MntR is a bacterial transcriptional regulator that senses manganese. Here a 63-residue helical minibinder is altered against it, with each candidate built from the running best and compared with it.

The target sequence is MRLKEIPLSESHEDYLEIILDLEKTHKVARVKDIAERMGVQPAAVTGALKTLGVKRLIHYAPYRFITLTEKGTRIAREITRRHDILKDFLLRVLQVDAQRAEAAACRMEHAMDAQTIDKLLKFIKFIDNCPRTGSDWVQAFLNYCATDTKNPADCLSCLETCRHQYDGRDRTG

The binder starts as SSAEDEAMKRPPNAEDKEMLESFFRKNFPNASDATKREFERLLEHGTVLELEDLLERLIKADQ

Here is the predicted structure of the unmutated complex.
Amino acid sequence: MRLKEIPLSESHEDYLEIILDLEKTHKVARVKDIAERMGVQPAAVTGALKTLGVKRLIHYAPYRFITLTEKGTRIAREITRRHDILKDFLLRVLQVDAQRAEAAACRMEHAMDAQTIDKLLKFIKFIDNCPRTGSDWVQAFLNYCATDTKNPADCLSCLETCRHQYDGRDRTG
Amino acid sequence: SSAEDEAMKRPPNAEDKEMLESFFRKNFPNASDATKREFERLLEHGTVLELEDLLERLIKADQ
């Protein structure tokens, strides 16, 4: 069986992400630490590491500790970047609690490509910097979620208030 | 394991040397001259096991 062209699984992407984190915190990754982080037995880790080694994403045999190759590092950094952006979106923009945000980000990072993540990041920056949303966009979103209907008069009133506050800060006296 | 230790009682090949040198430079840029000489000696005349033992001691000392 040839291993070329076998796509990298979500599980293997998780391994790369964890190895990168362990390199940052402990200088090296060890099977015991990887198994703990993955919530699996060391035997399962060893099997995954053999595959990643064949794909030349890690340095594994003959060493007692594991490090990423340059290619493995690039992949791990992209997955980590996706994770961090998704977690920020869920936590800060959608106001999802920390535990749910972490769990969802971990699953979502494998489904999204770099272009989609880039657009999401730009959307977050747009919300953060847009005068229409102001510093109170979180509260405006929570208020929107608390109401079941979008009355056009309520939307117009909100827009007028936001525009007035933005344009007339020096005019109110 | 001791079986893995026995497998590492071999000289480093070119791929091993590249990885170990890169790891050493990245993680121990301020190693003493004596340590640098020991590392270079082991690259030329030692085993993968001896090189990993040295690196493990250096990691432990930094923690």

The site of interest is mostly loop, drawn from two stretches of the target, His26 to Arg30 and Arg56 to Thr69, which mix basic and aromatic side chains. All structures and binding outcomes here are computed, so experiments could tell a different story. Replacements always refer to the binder.

The first candidate combines D16R in helix 2 with E52L in helix 4. The starting binder cannot be placed reliably on the target, so neither old residue has a known partner. The variant's predicted affinity sinks below the running best. Its placement is also uncertain, and no contact explains the drop.

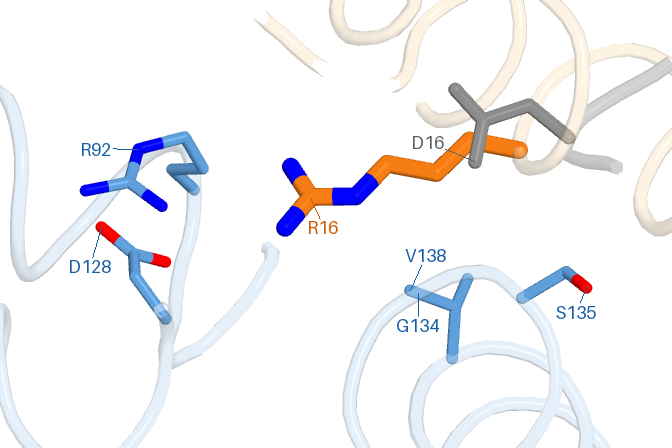
D16R near target Arg92, Asp128 and Ser135, with the old binder overlaid on the new pose, the old side chain in gray, the new one in orange and target residues in blue. Each close-up shows one of several predicted models, with close polar atoms joined by dashes; the text goes by what most predictions agree on, which may be fewer bonds.

Next come D16P and D62H, replacing two unplaced acidic residues in helices 2 and 4. The bottom line is poorer predicted binding. No dependable contacts emerge. Proline can disrupt a helix, but arginine at position 16 also accompanied a loss, so that may not be the cause.

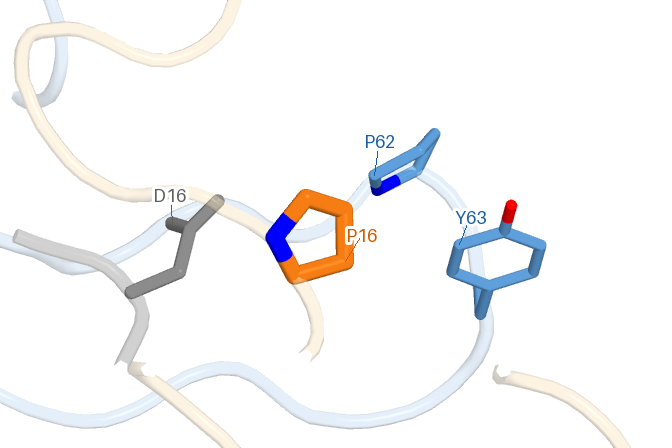
D16P near target Pro62 and Tyr63, with the old binder overlaid on the new pose.

R10Y changes a loop residue and N27D a helix 2 residue, neither with an established partner. This variant is expected to bind the target worse. The pair makes the binder more negative, but without a trustworthy pose the loss goes unexplained.

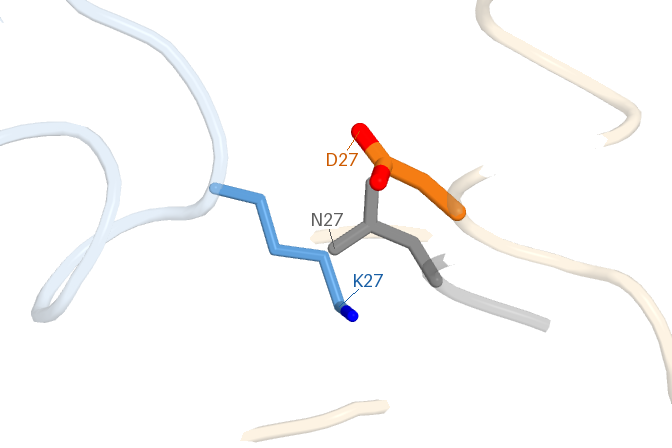
N27D beside target Lys27.

R10K keeps the loop's positive charge, while E15G removes a helix 2 side chain, again at positions with no known contacts. The modeled complex suggests that the pair leaves binding about unchanged. Placement stays uncertain, and the starting design remains the running best.

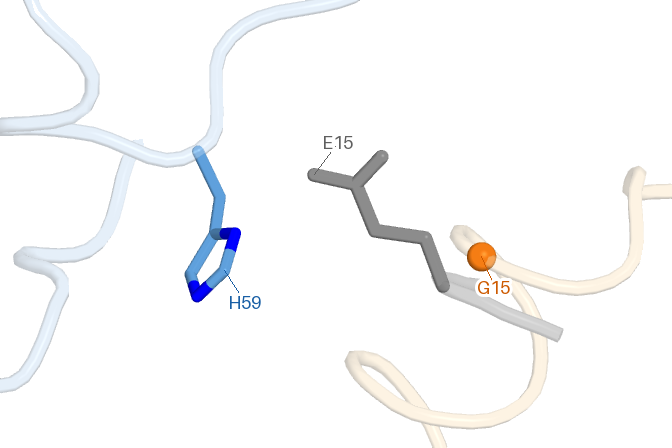
E15G beside target His59.

R10E reverses that loop charge, and L55I reshapes a hydrophobic side chain in helix 4. Neither original has a defined partner. The pair is predicted to be roughly binding-neutral. Ile55 now rests against target Phe65, while Glu10 finds no lasting partner. The hydrophobic contact is chemically sensible but brings no clear gain, and neither replacement is kept.

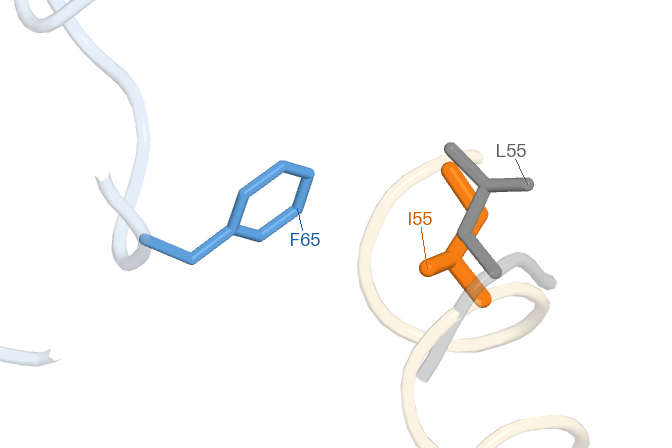
L55I beside target Phe65.

E52I and I59Y both alter helix 4 residues whose contacts are unresolved. On this prediction, they would make binding weaker. The binder still does not settle, so, as with leucine, a candidate with an aliphatic side chain at position 52 fails to anchor it.

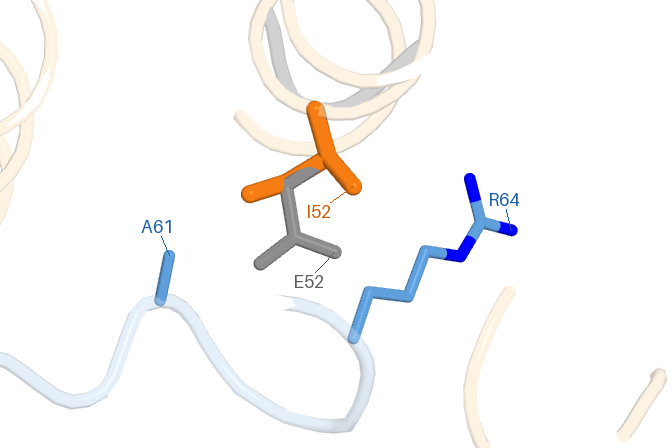
E52I near target Ala61 and Arg64, with the old binder overlaid on the new pose.

L49W and E56Y put aromatic rings at two more unplaced helix 4 positions. The variant's affinity probably sinks below the running best, according to the prediction. Neither ring gains a reliable partner, so adding aromatic surface is apparently not enough in itself.

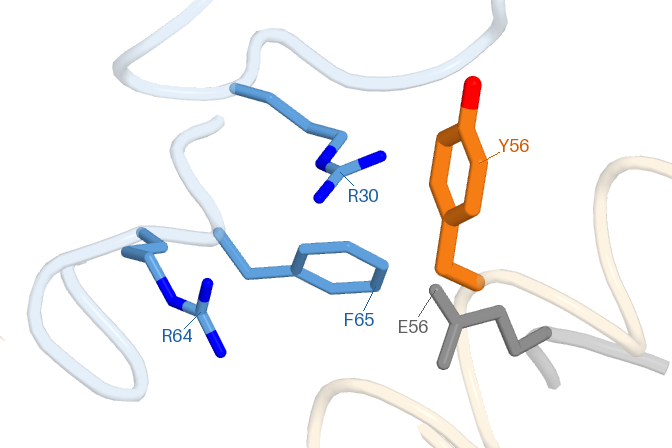
E56Y among target Arg30, Arg64 and Phe65.

L49K and D53N make helix 4 more positive, at residues with no assigned contacts. The bottom line is that predicted binding is essentially unaffected. With the pose still unresolved, this says little about what either position needs, and the pair is set aside.

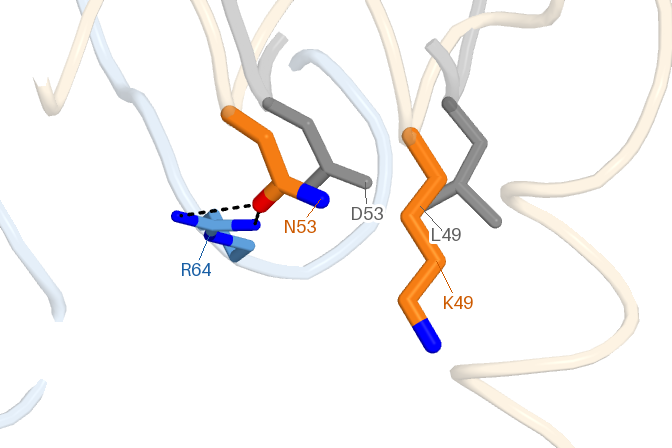
L49K and D53N near target Arg64.

L55Q makes a hydrophobic position polar, and E56D shortens its acidic neighbor. Neither old residue has a firm partner. The variant is predicted to bind the target worse. Lost hydrophobic surface or reduced reach could matter, but there are no dependable contacts to decide between them.

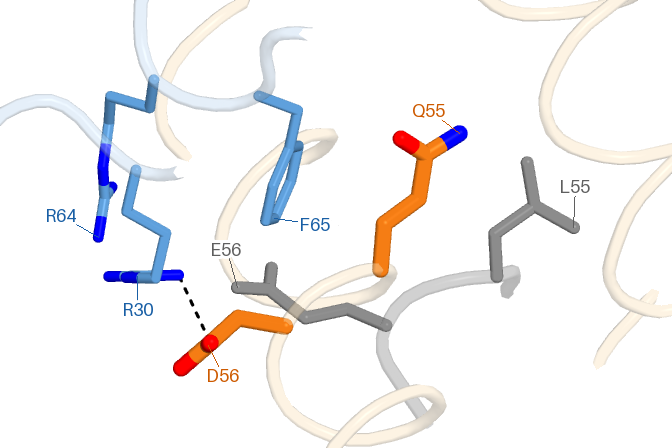
E56D and L55Q with target Arg30, Arg64 and Phe65.

D5F in helix 1 and E52W in helix 4 exchange two unplaced acids for aromatics. The modeled complex suggests that the pair tightens binding relative to the running best. Trp52 lies against target Ala61, Arg64 and Phe65, while Phe5 only grazes Arg64. The broad indole ring may span this loop in a way leucine and isoleucine cannot, though its effect is not isolated from that of Phe5. Both replacements are carried forward.

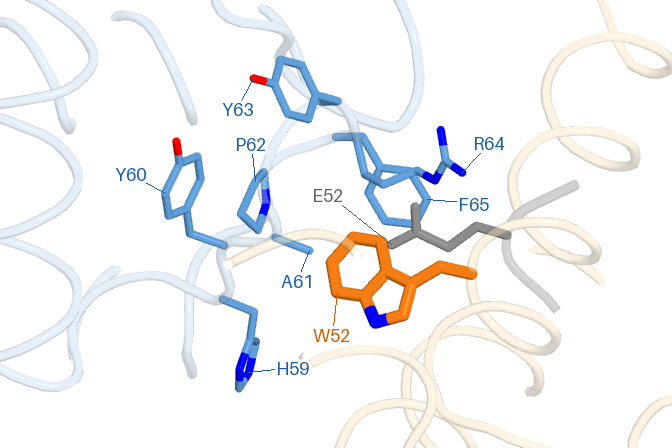
E52W against the target loop from His59 to Phe65.

E15W and M19F sit one turn apart in helix 2. In the running best, Glu15 forms a salt bridge with target Arg56, and Met19 leans on target His59. The pair is a large gain for predicted binding. Trp15 covers target Arg56, His59 and Thr69, and Phe19 meets His59, Phe65 and Thr67. Elsewhere, binder Trp52 adds contacts with target His59 and Tyr60, and binder Asn27 reaches target Lys27. Flat rings suit both histidine and the face of an arginine, and together they probably more than repay the lost salt bridge. Both are kept.

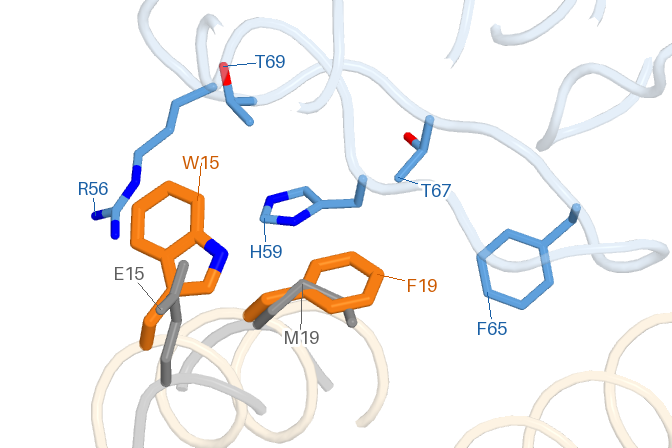
M19F and E15W with target Arg56, His59, Phe65, Thr67 and Thr69.

N27W and L55Y enlarge two interface residues: binder Asn27 touches target Lys27, and binder Leu55 touches target Phe65. On this prediction, they would make binding much weaker. The complex loses its defined pose. Either larger side chain might crowd an interface that already fits.

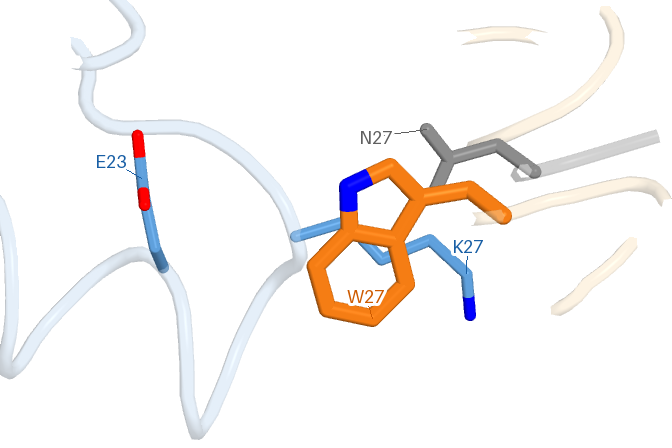
N27W near target Glu23 and Lys27.

E4F replaces a helix 1 glutamate resting on target Pro62, and F23S replaces a helix 2 ring contacting target Val28 and Phe65. The variant's computed affinity falls far below the running best, and its placement becomes unreliable. Serine cannot fill a phenylalanine's space, which is a plausible cause, although E4F may contribute.

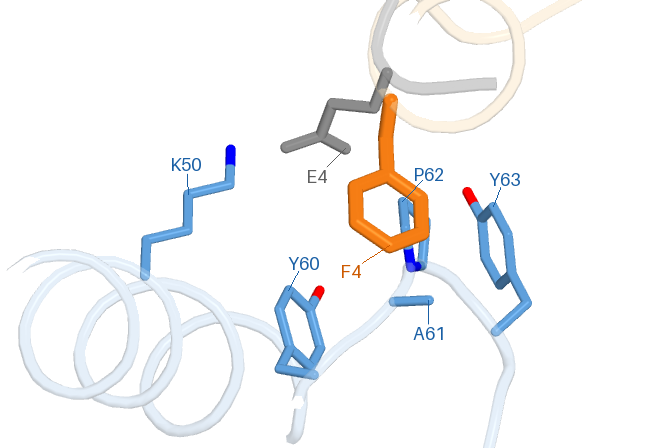
E4F near target Lys50, Pro62 and Tyr63, with the variant overlaid on the earlier design's pose.

F5V shrinks a residue that brushes target Pro62 and Arg64, while D53E lengthens one that forms a salt bridge with Arg64. The bottom line is far poorer predicted binding. No stable arrangement remains. The salt bridge may depend on side-chain length as well as charge, or Phe5 may matter more than its light contact suggests.

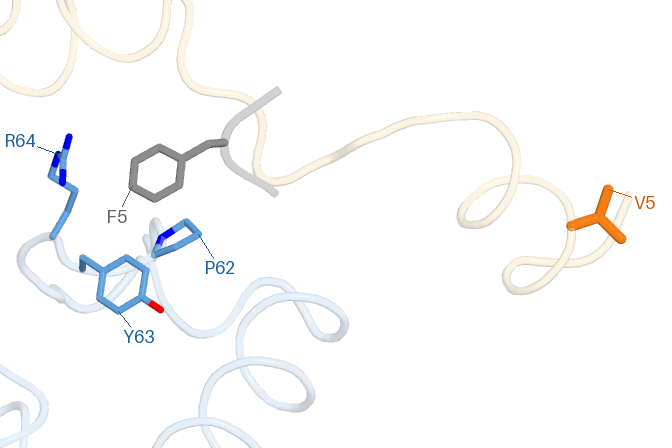
F5V near target Pro62, Tyr63 and Arg64, with the variant overlaid on the earlier design's pose.

F19N changes the ring lying against target His59, Phe65 and Thr67, and L55M changes another partner of Phe65. This variant is expected to bind the target much worse. It can no longer be positioned with confidence. A small polar amide is probably a poor substitute for the ring, and flexible methionine may further loosen the fit around Phe65.

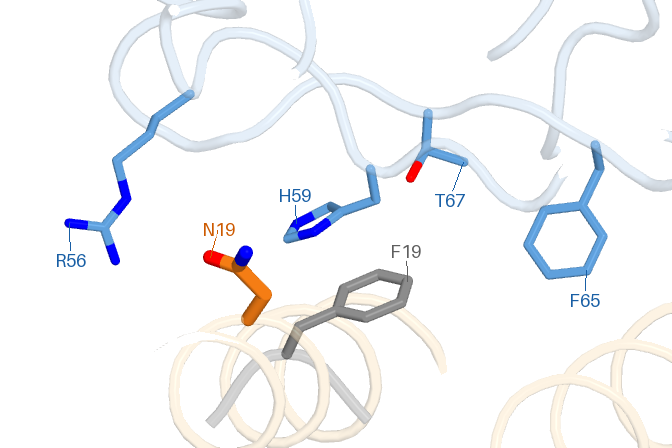
F19N with target Arg56, His59, Phe65 and Thr67.

E4D shortens the acid touching target Pro62, and L20F enlarges a helix 2 residue with no persistent target contact. The modeled complex suggests that the pair tightens binding. Asp4 still meets Pro62 and Phe20 still lacks a regular partner, but binder Ile59 gains a contact with target Lys27. Phe20 might adjust how the binder's helices sit together, though the contacts do not establish a cause. Both replacements join the running best.

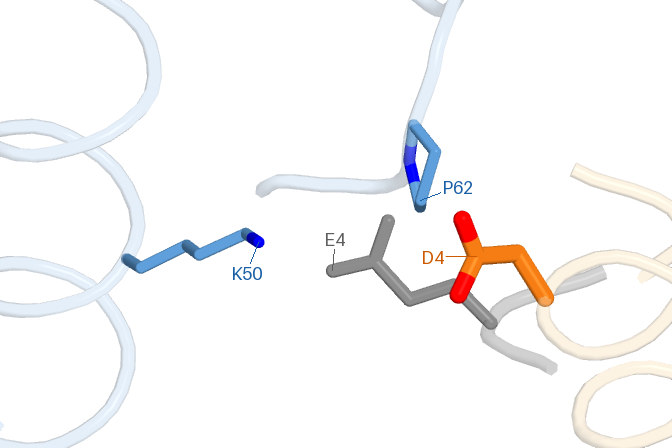
E4D near target Lys50 and Pro62.

S1G alters the binder's free tip, which has no lasting contact, and E56N alters helix 4. Glu56 forms a salt bridge with target Arg30, lies against Arg64 and Phe65, and hydrogen-bonds to the Phe65 backbone. The pair is a large loss for predicted binding, and the pose becomes uncertain. Asparagine lacks both the charge and the reach of glutamate, making E56N the likelier cause. That fits the earlier losses with tyrosine and aspartate here, although each came with a second replacement.

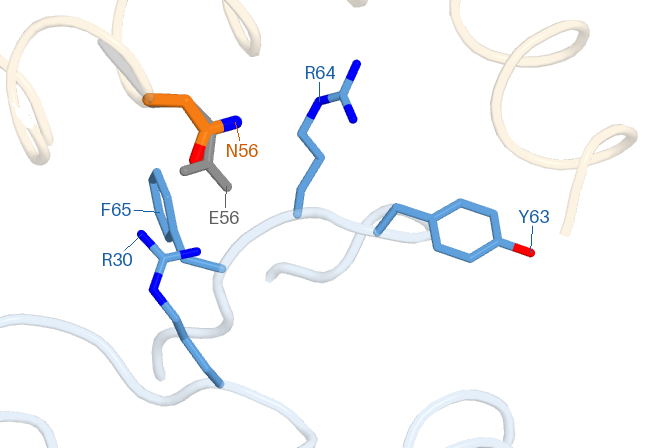
E56N with target Arg30, Tyr63, Arg64 and Phe65, with the variant overlaid on the earlier design's pose.

The best design overall carries E4D, D5F, E15W, M19F, L20F and E52W. It has a confidently modeled interface and is predicted to bind far better than the start.

Its sequence is SSADFEAMKRPPNAWDKEFFESFFRKNFPNASDATKREFERLLEHGTVLELWDLLERLIKADQ

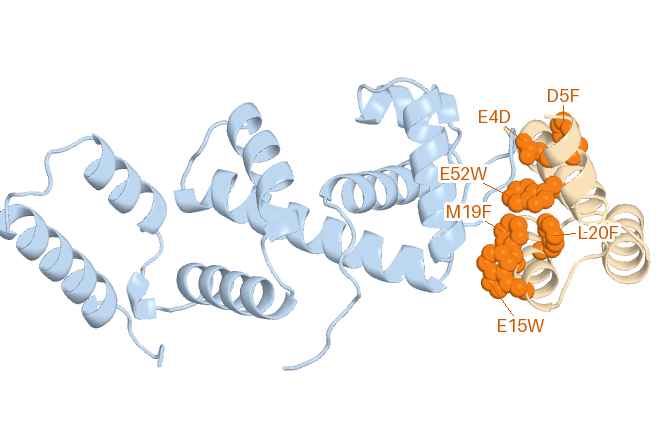
The final complex, with the target in pale blue, the binder in pale orange and side chains that differ from the start as orange spheres.

For this target, the predictions favor an aromatic and hydrophobic patch around its His59 and Phe65. On binder helix 2, that means Trp15 against target Arg56 and His59, Phe19 against His59 and Phe65, and Phe23 against Val28, Phe65 and Thr67. On helix 4, it means Trp52 spanning the target loop from His59 to Phe65, with aliphatic Leu55 and Ile59 also meeting Phe65.

Around this patch, the modeled interface pairs acids with the target's basic residues: binder Glu56 with Arg30, Asp53 with Arg64, and Asp62 with Lys27. At the edges, binder Asp4 and Met8 touch target Pro62 and Ala61, and binder Gln63 hydrogen-bonds to the backbone of target His26.

The predictions argue against small polar residues at binder positions 19 and 23, against replacing Glu56, and against bulky rings at 27 and 55 together. They also favor keeping Phe5 and Asp53. Because every candidate changes two residues, these preferences are inferences from paired replacements and their contacts.